User: The target is an SH3 domain-containing protein from Saccharospirillum.

Target sequence: MTQCRVLSVHHSHYPNPIRFRQGEPLQLGRRDDEYPGWVWTTTPDGNQGWAPLALMRVEADGVQAQATENYTAWELTTEVGERLTLQRELNEWGWVVRASGEAGWVPLATLEKVAGL

Starting nanobody, numbered sequentially along its chain: EVQLVESGGGLVQAGDSLRLSCTASGRTSSIKTVAWFRQAPGKEREFVSVIILRSGYTDYADSVRGRFSISADSAKNTVYLQMNSLKPEDTAVYYCAVSSSELIGFVELESYYKHWGQGTQVTVSS

Predicted structure:
């Protein structure tokens, strides 16, 4: 776990982010042209969004997959200078936790790791 | 290779409207996301608005929400920024920028955009 300071504001853009549970069947669409670790994903309830290929086992047809762990695309809206605990990095995003316990994804490019003392 | 040309800037009075245009040429099929940024004198360049062309998703900086509107005309390879109820604080050079990505979470980052226009000046007098 790493302490970080927010360099630039991140605004949460998704009011209903994609989420899935381990073992859930997923239907895959296109990969992002710039960030190919992200794939357009549809969950069984019809929820859609970009999700990380690293959390899926893709079947031989390339369009069906099974989730290998729980995931939410929930994002955290931040303020410049805010201190956050970085718990996980995935595909240029960081899962961060605020002092209040509130958590979510932010782009790693918005963060500066703070030397631990 | 993509070229971007902004137009529609000028000098207006507070309360007036302007429409900016960003016209793309070259490898326009690679363009997935178009954003407007602005830079006021002595300030850092800031995000203004974005459109993701496939989905029609749009978003705005809080300072312009409700006053500015982004739209696209794919037949003309042009994205517009309609700016209503202009304030002196909107005075800036406005830049359009494009990305070949559709990932919404990165849209406010300058590094997300590989190609930028030269900018068009908007000046709002009181």
């Amino acid at each position: 776990m790493t302490q970080c300071r927010v360099l630039s504001v991140h605004h949460s853009h998704y009011p209903n982010p994609i989420r899935f549970r381990q073992g859930e069947p997923l239907q895959l669409g296109r990969r992002d042209d710039e960030y190919p670790g992200w794939v357009w994903t549809t969950t069984p309830d019809g929820n859609q969004g970009w999700a990380p290929l690293a959390l899926m086992r893709v079947e031989a047809d390339g369009v069906q997959a099974q989730a290998t762990e729980n995931y939410t695309a929930w994002e955290l809206t931040t303020e410049v200078g805010e201190r956050l605990t970085l718990q996980r990095e995935l595909n240029e995003w960081g899962w961060v936790v605020r002092a209040s316990g509130e958590a979510g994804w932010v782009p790693l490019a918005t963060l500066e790791k703070v030397a631990g003392l | 290779e993509v070229q971007l040309v902004e137009s529609g800037g000028g000098l207006v009075q507070a309360g007036d409207s302007l429409r900016l245009s960003c016209t793309a040429s070259g490898r326009t099929s690679s363009i997935k996301t178009v954003a407007w940024f602005r830079q006021a004198p002595g300030k850092e360049r800031e995000f203004v608005s974005v459109i993701i062309l496939r989905s029609g998703y749009t978003d705005y900086a809080d300072s312009v929400r409700g006053r500015f509107s982004i739209s696209a005309d794919s037949a003309k390879n042009t994205v517009y920024l309609q700016m209503n109820s202009l304030k002196p604080e909107d005075t800036a050079v406005y830049y359009c920028a494009v990305s070949s990505s559709e990932l919404i979470g990165f849209v406010e980052l300058e590094s997300y955009y590989k190609h930028w226009g030269q900018g068009t000046q908007v000046t709002v007098s009181s």

Reply: Every structure and binding effect described here is computed rather than measured.

User: What does I104Y, in the binder's CDR3, do?

Reply: It is predicted to be tolerated, with binding about the same, so the starting design remains the running best. Isoleucine rests against target H13 and Y14. Tyrosine keeps only Y14, while binder V107 picks up H13, which may even out the exchange.

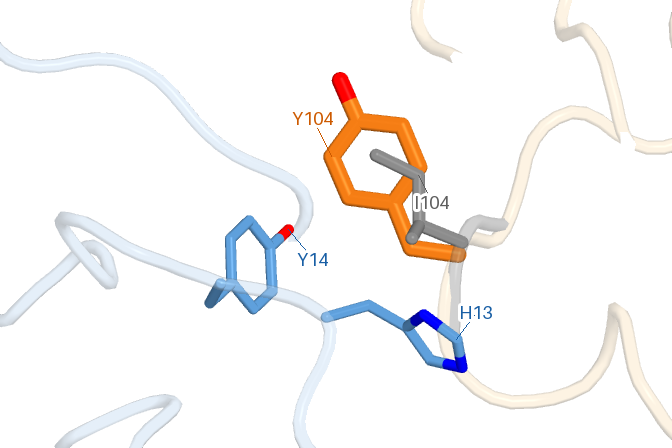
I104Y beside target H13 and Y14, with the old side chain gray, the new one orange and target residues blue. Dashes in these pictures mark polar contacts in a single prediction; only those that persist from model to model count as bonds in the text.

User: What about I104Y+G105Q+E108G, all in CDR3?

Reply: This design is predicted to bind better and becomes the running best. Y104 now lies against target Y14, W40 and W50 and hydrogen-bonds to the W50 backbone. Q105 leans on target W93, which glycine only grazed, while G108 gives up glutamate's contacts with target H11 and H13. Fuller packing on aromatic rings may explain the gain, but tyrosine alone was not enough, and the other replacements are not isolated.

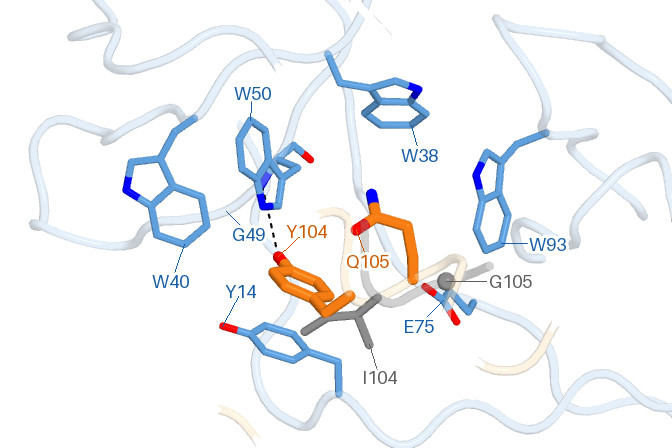
I104Y+G105Q among target Y14, W38, W40, W50 and W93.

User: How does Y104T+Q105H+F106Y fare?

Reply: The modelled interface deteriorates, and the running best stands. H105 reaches more of the target's aromatic rings, and Y106 adds hydrogen bonds to target W93 and the N91 backbone. However, the small T104 only skims the surface that tyrosine covered, a loss that may outweigh those additions.

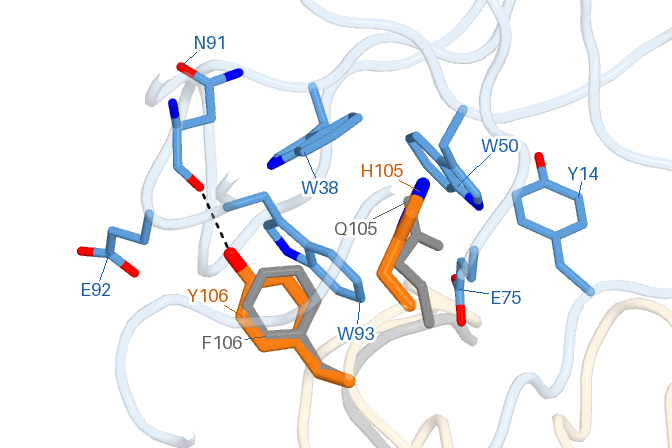
Q105H+F106Y with target Y14, W38, W50, N91 and W93.

User: And Y104P+E110L+Y112F, also in CDR3?

Reply: The combination is predicted to boost binding and is carried forward. P104 sits against target P15 and W50, giving up tyrosine's hydrogen bond. Binder Y57 gains contacts with target H13 and P15, and framework F47 also meets that histidine. Position 110 makes no lasting contact either way, and F112 keeps tyrosine's packing against target Y35. No single replacement can take the credit.

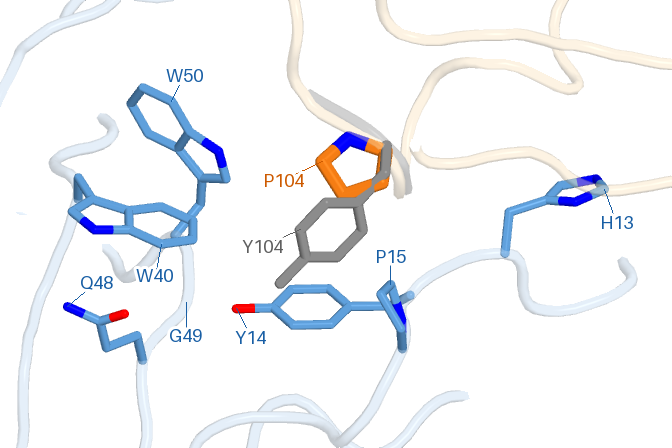
Y104P near target H13, Y14, P15, W40 and W50.

User: What happens with Y57W+D59R in CDR2, together with L103T in CDR3?

Reply: They are predicted to be severely damaging and are dropped. In the running best, Y57 and D59 hydrogen-bond to target H13, and L103 nestles among target D32, Y35, W38 and W50. The variant cannot be placed reliably on the target, so disruption of these contacts is only a plausible explanation.

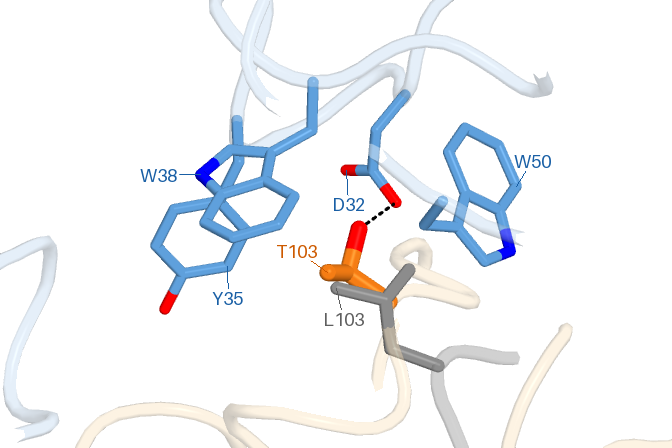
L103T with target D32, Y35, W38 and W50.

User: What does P104K do alone?

Reply: It is predicted to bind far worse, so proline stays. Lysine touches target H13 and Y14 in place of P15 and W50, and binder Y57 also loses target P15. A flexible, charged side chain probably suits this ring-lined patch poorly.

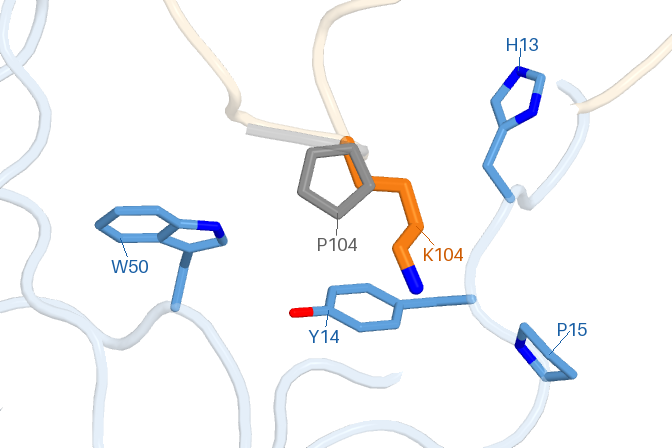
P104K beside target H13, Y14, P15 and W50.

User: How about S55D in CDR2?

Reply: This replacement is predicted to be advantageous and joins the running best. Neither serine nor aspartate makes a lasting contact with the target, so the contacts do not explain the gain.

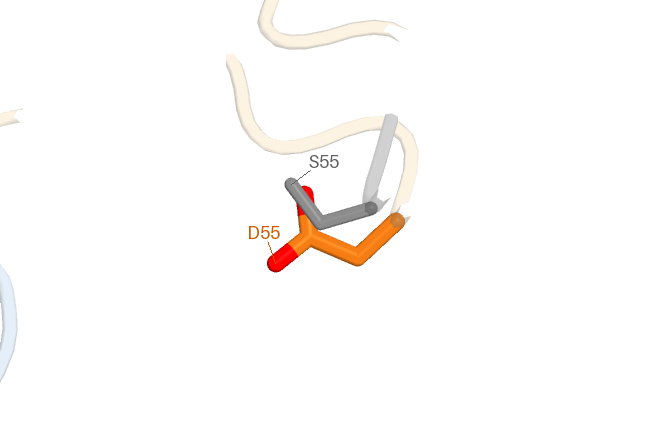
S55D, with no target residue close enough to be drawn.

User: What comes of S101N in CDR3?

Reply: It is predicted to diminish binding sharply and is set aside. Serine hydrogen-bonds to target D32 and fits against E34 and Y35. Asparagine bonds to both acids, but binder S100 loses its bond to target E34, and the binder's E102 backbone loses its bond to target D32. The larger side chain seems to gain contacts at its neighbours' expense.

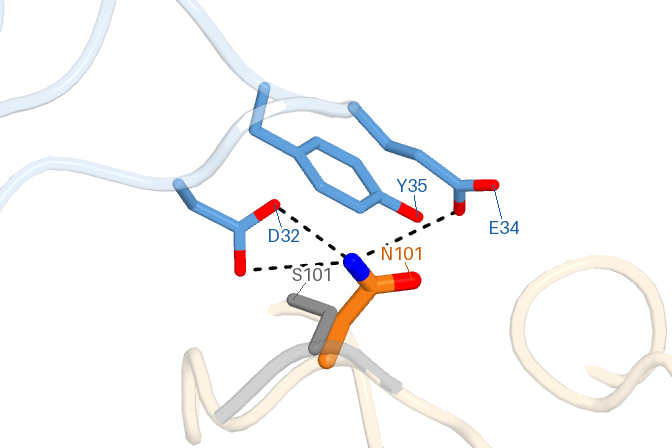
S101N beside target D32, E34 and Y35.

User: And R54G+Q105H, in CDR2 and CDR3?

Reply: The pair is far inferior by the score, leaving the running best unchanged. Glycine removes arginine's packing against target R30, along with the closeness of their positive charges. H105 adds target W38 and W50 to glutamine's contacts, while binder P104 loses target P15. Either replacement could be responsible.

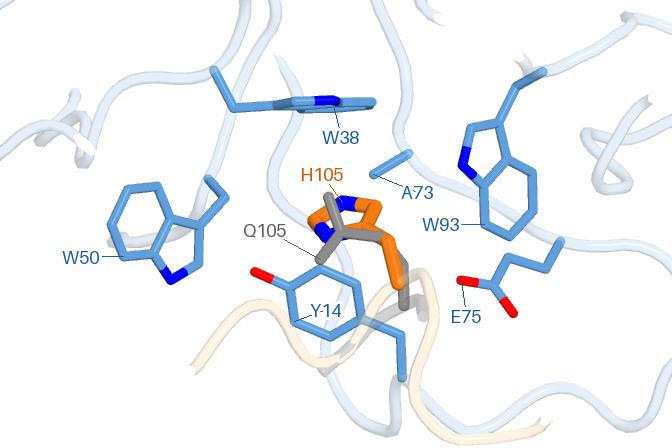
Q105H among target Y14, W38, W50 and W93.

User: What does E102L+P104Y do in CDR3?

Reply: The modelled interface improves, making this the running best. L102 gives up glutamate's salt bridge to target R30, but also removes a negative charge beside target D32. It keeps the backbone hydrogen bond to D32 and adds one to target W50. Y104 retains proline's contacts and extends to target W40. Less repulsion and broader aromatic packing may both contribute.

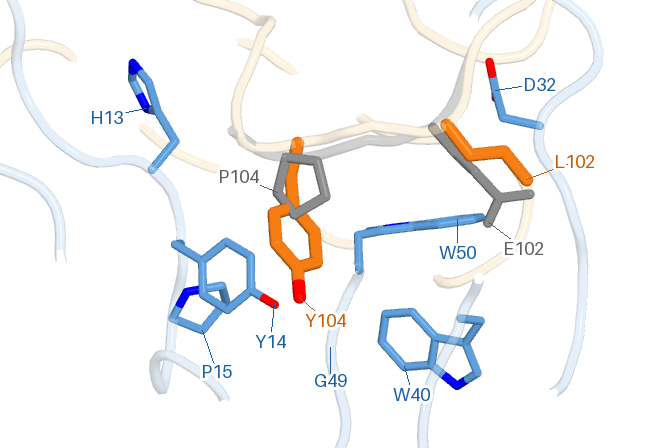
E102L+P104Y with target Y14, P15, D32, W40 and W50.

User: How does S101G+F112W turn out?

Reply: This variant is predicted to bind much worse and is not kept. Glycine lacks serine's hydroxyl and loses the hydrogen bond to target D32. W112 still meets target Y35, but binder F106 loses target W38. The missing serine is a plausible cause, though the bulkier tryptophan may share the blame.

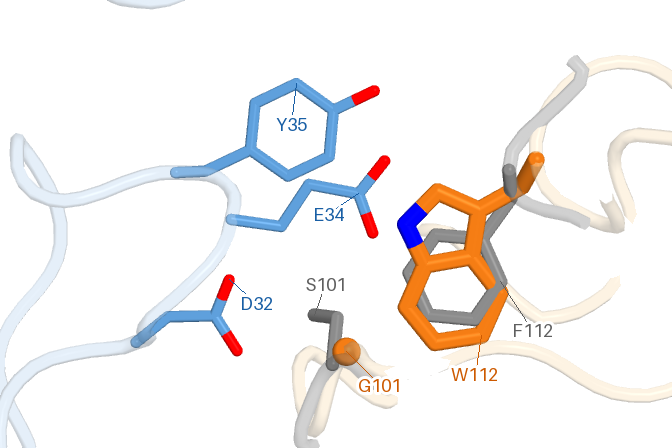
S101G+F112W near target D32, E34 and Y35.

User: What about D59R+L109Y+S111P, spanning CDR2 and CDR3?

Reply: The modelled interface deteriorates greatly, so none is carried forward. R59 trades aspartate's hydrogen bond to target H13 for a salt bridge with target E75 and contact with W93. Binder F47 and Y57 also let go of H13. Position 109 shifts from target P107 to N91, and position 111 still only brushes target Y35. The new salt bridge apparently cannot make up for this rearrangement.

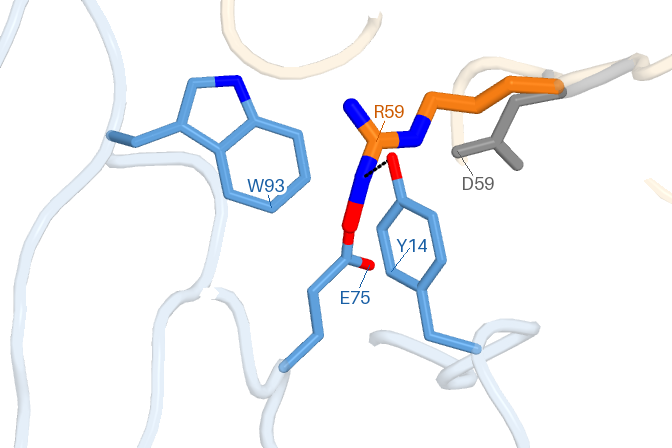
D59R with target Y14, E75 and W93, the old binder laid onto the new pose.

User: What is the effect of Y57I+Q105H?

Reply: It is predicted to diminish binding greatly, and the running best holds. Isoleucine loses tyrosine's hydrogen bond to the target's H13 backbone and its packing against H13 and P15. H105 again touches more target rings than glutamine does. Each trial containing it fares worse, but it never appears alone, so its own effect is uncertain.

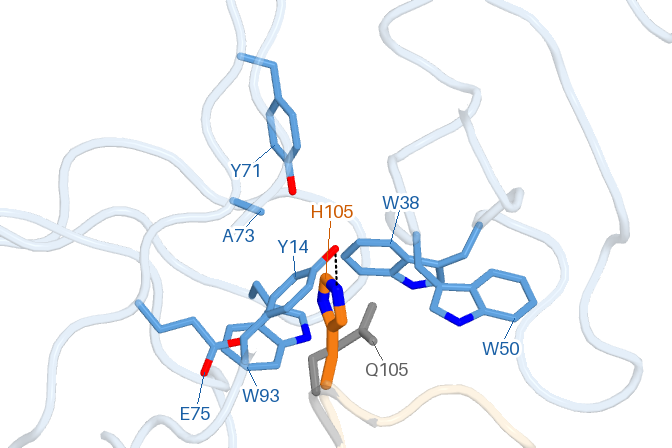
Q105H surrounded by target Y14, W38, W50, Y71 and W93.

User: And D59L+S100R+F112L?

Reply: By the score this design is far inferior, and it is discarded. It replaces side chains that hydrogen-bond to target H13 and E34, along with the ring resting on target Y35. No dependable arrangement of the complex emerges, so the new contacts are unknown.

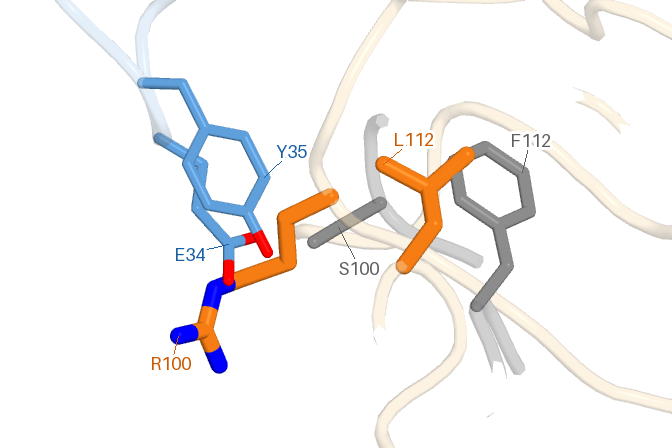
S100R+F112L with target E34 and Y35.

User: What does R54D do?

Reply: It is predicted to leave binding about unchanged, so the running best keeps R54. Aspartate turns a pairing of like charges with target R30 into a salt bridge. That attraction may merely offset the loss of arginine's packing.

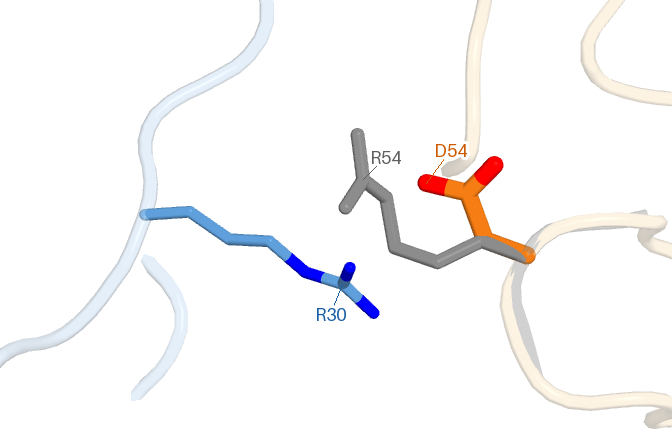
R54D beside target R30.

User: Which design is best overall, and what does this target want from a binder?

Reply: The best carries S55D+E102L+I104Y+G105Q+E108G+E110L+Y112F. It is predicted to bind far better than the start, with a confidently modelled interface.

Its sequence: EVQLVESGGGLVQAGDSLRLSCTASGRTSSIKTVAWFRQAPGKEREFVSVIILRDGYTDYADSVRGRFSISADSAKNTVYLQMNSLKPEDTAVYYCAVSSSLLYQFVGLLSFYKHWGQGTQVTVSS

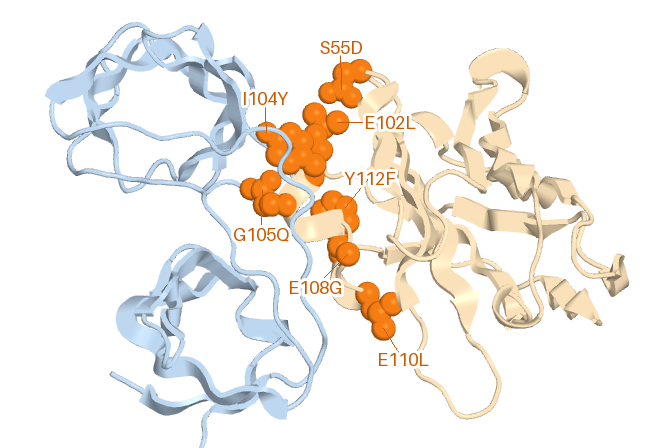
The whole final complex, with the target pale blue, the binder pale orange and side chains that differ from the start as orange spheres.

The predictions favor a largely hydrophobic CDR3 spread over the target's aromatic rings. Binder L102 and L103 cover target W50, with L103 also reaching Y35 and W38. Binder Y104 spans target Y14, P15, W40 and W50, though proline also serves there in an improved design. Binder Q105 and F106 meet target W93, and F112 rests on target Y35.

Around that core, they favor small hydrogen-bonding side chains at binder S100 and S101, facing target E34 and D32, and an aromatic Y57 and acidic D59 holding target H13. Aspartate is preferred at binder position 55 for no evident reason, while position 54 accepts arginine or aspartate.

The clearest things to avoid in the binder are lysine at 104 and asparagine at 101. Combinations that replace Y57 or D59, or introduce H105, are also disfavored. Extra contacts or a new salt bridge do not by themselves improve predicted binding, especially when existing hydrogen bonds are lost.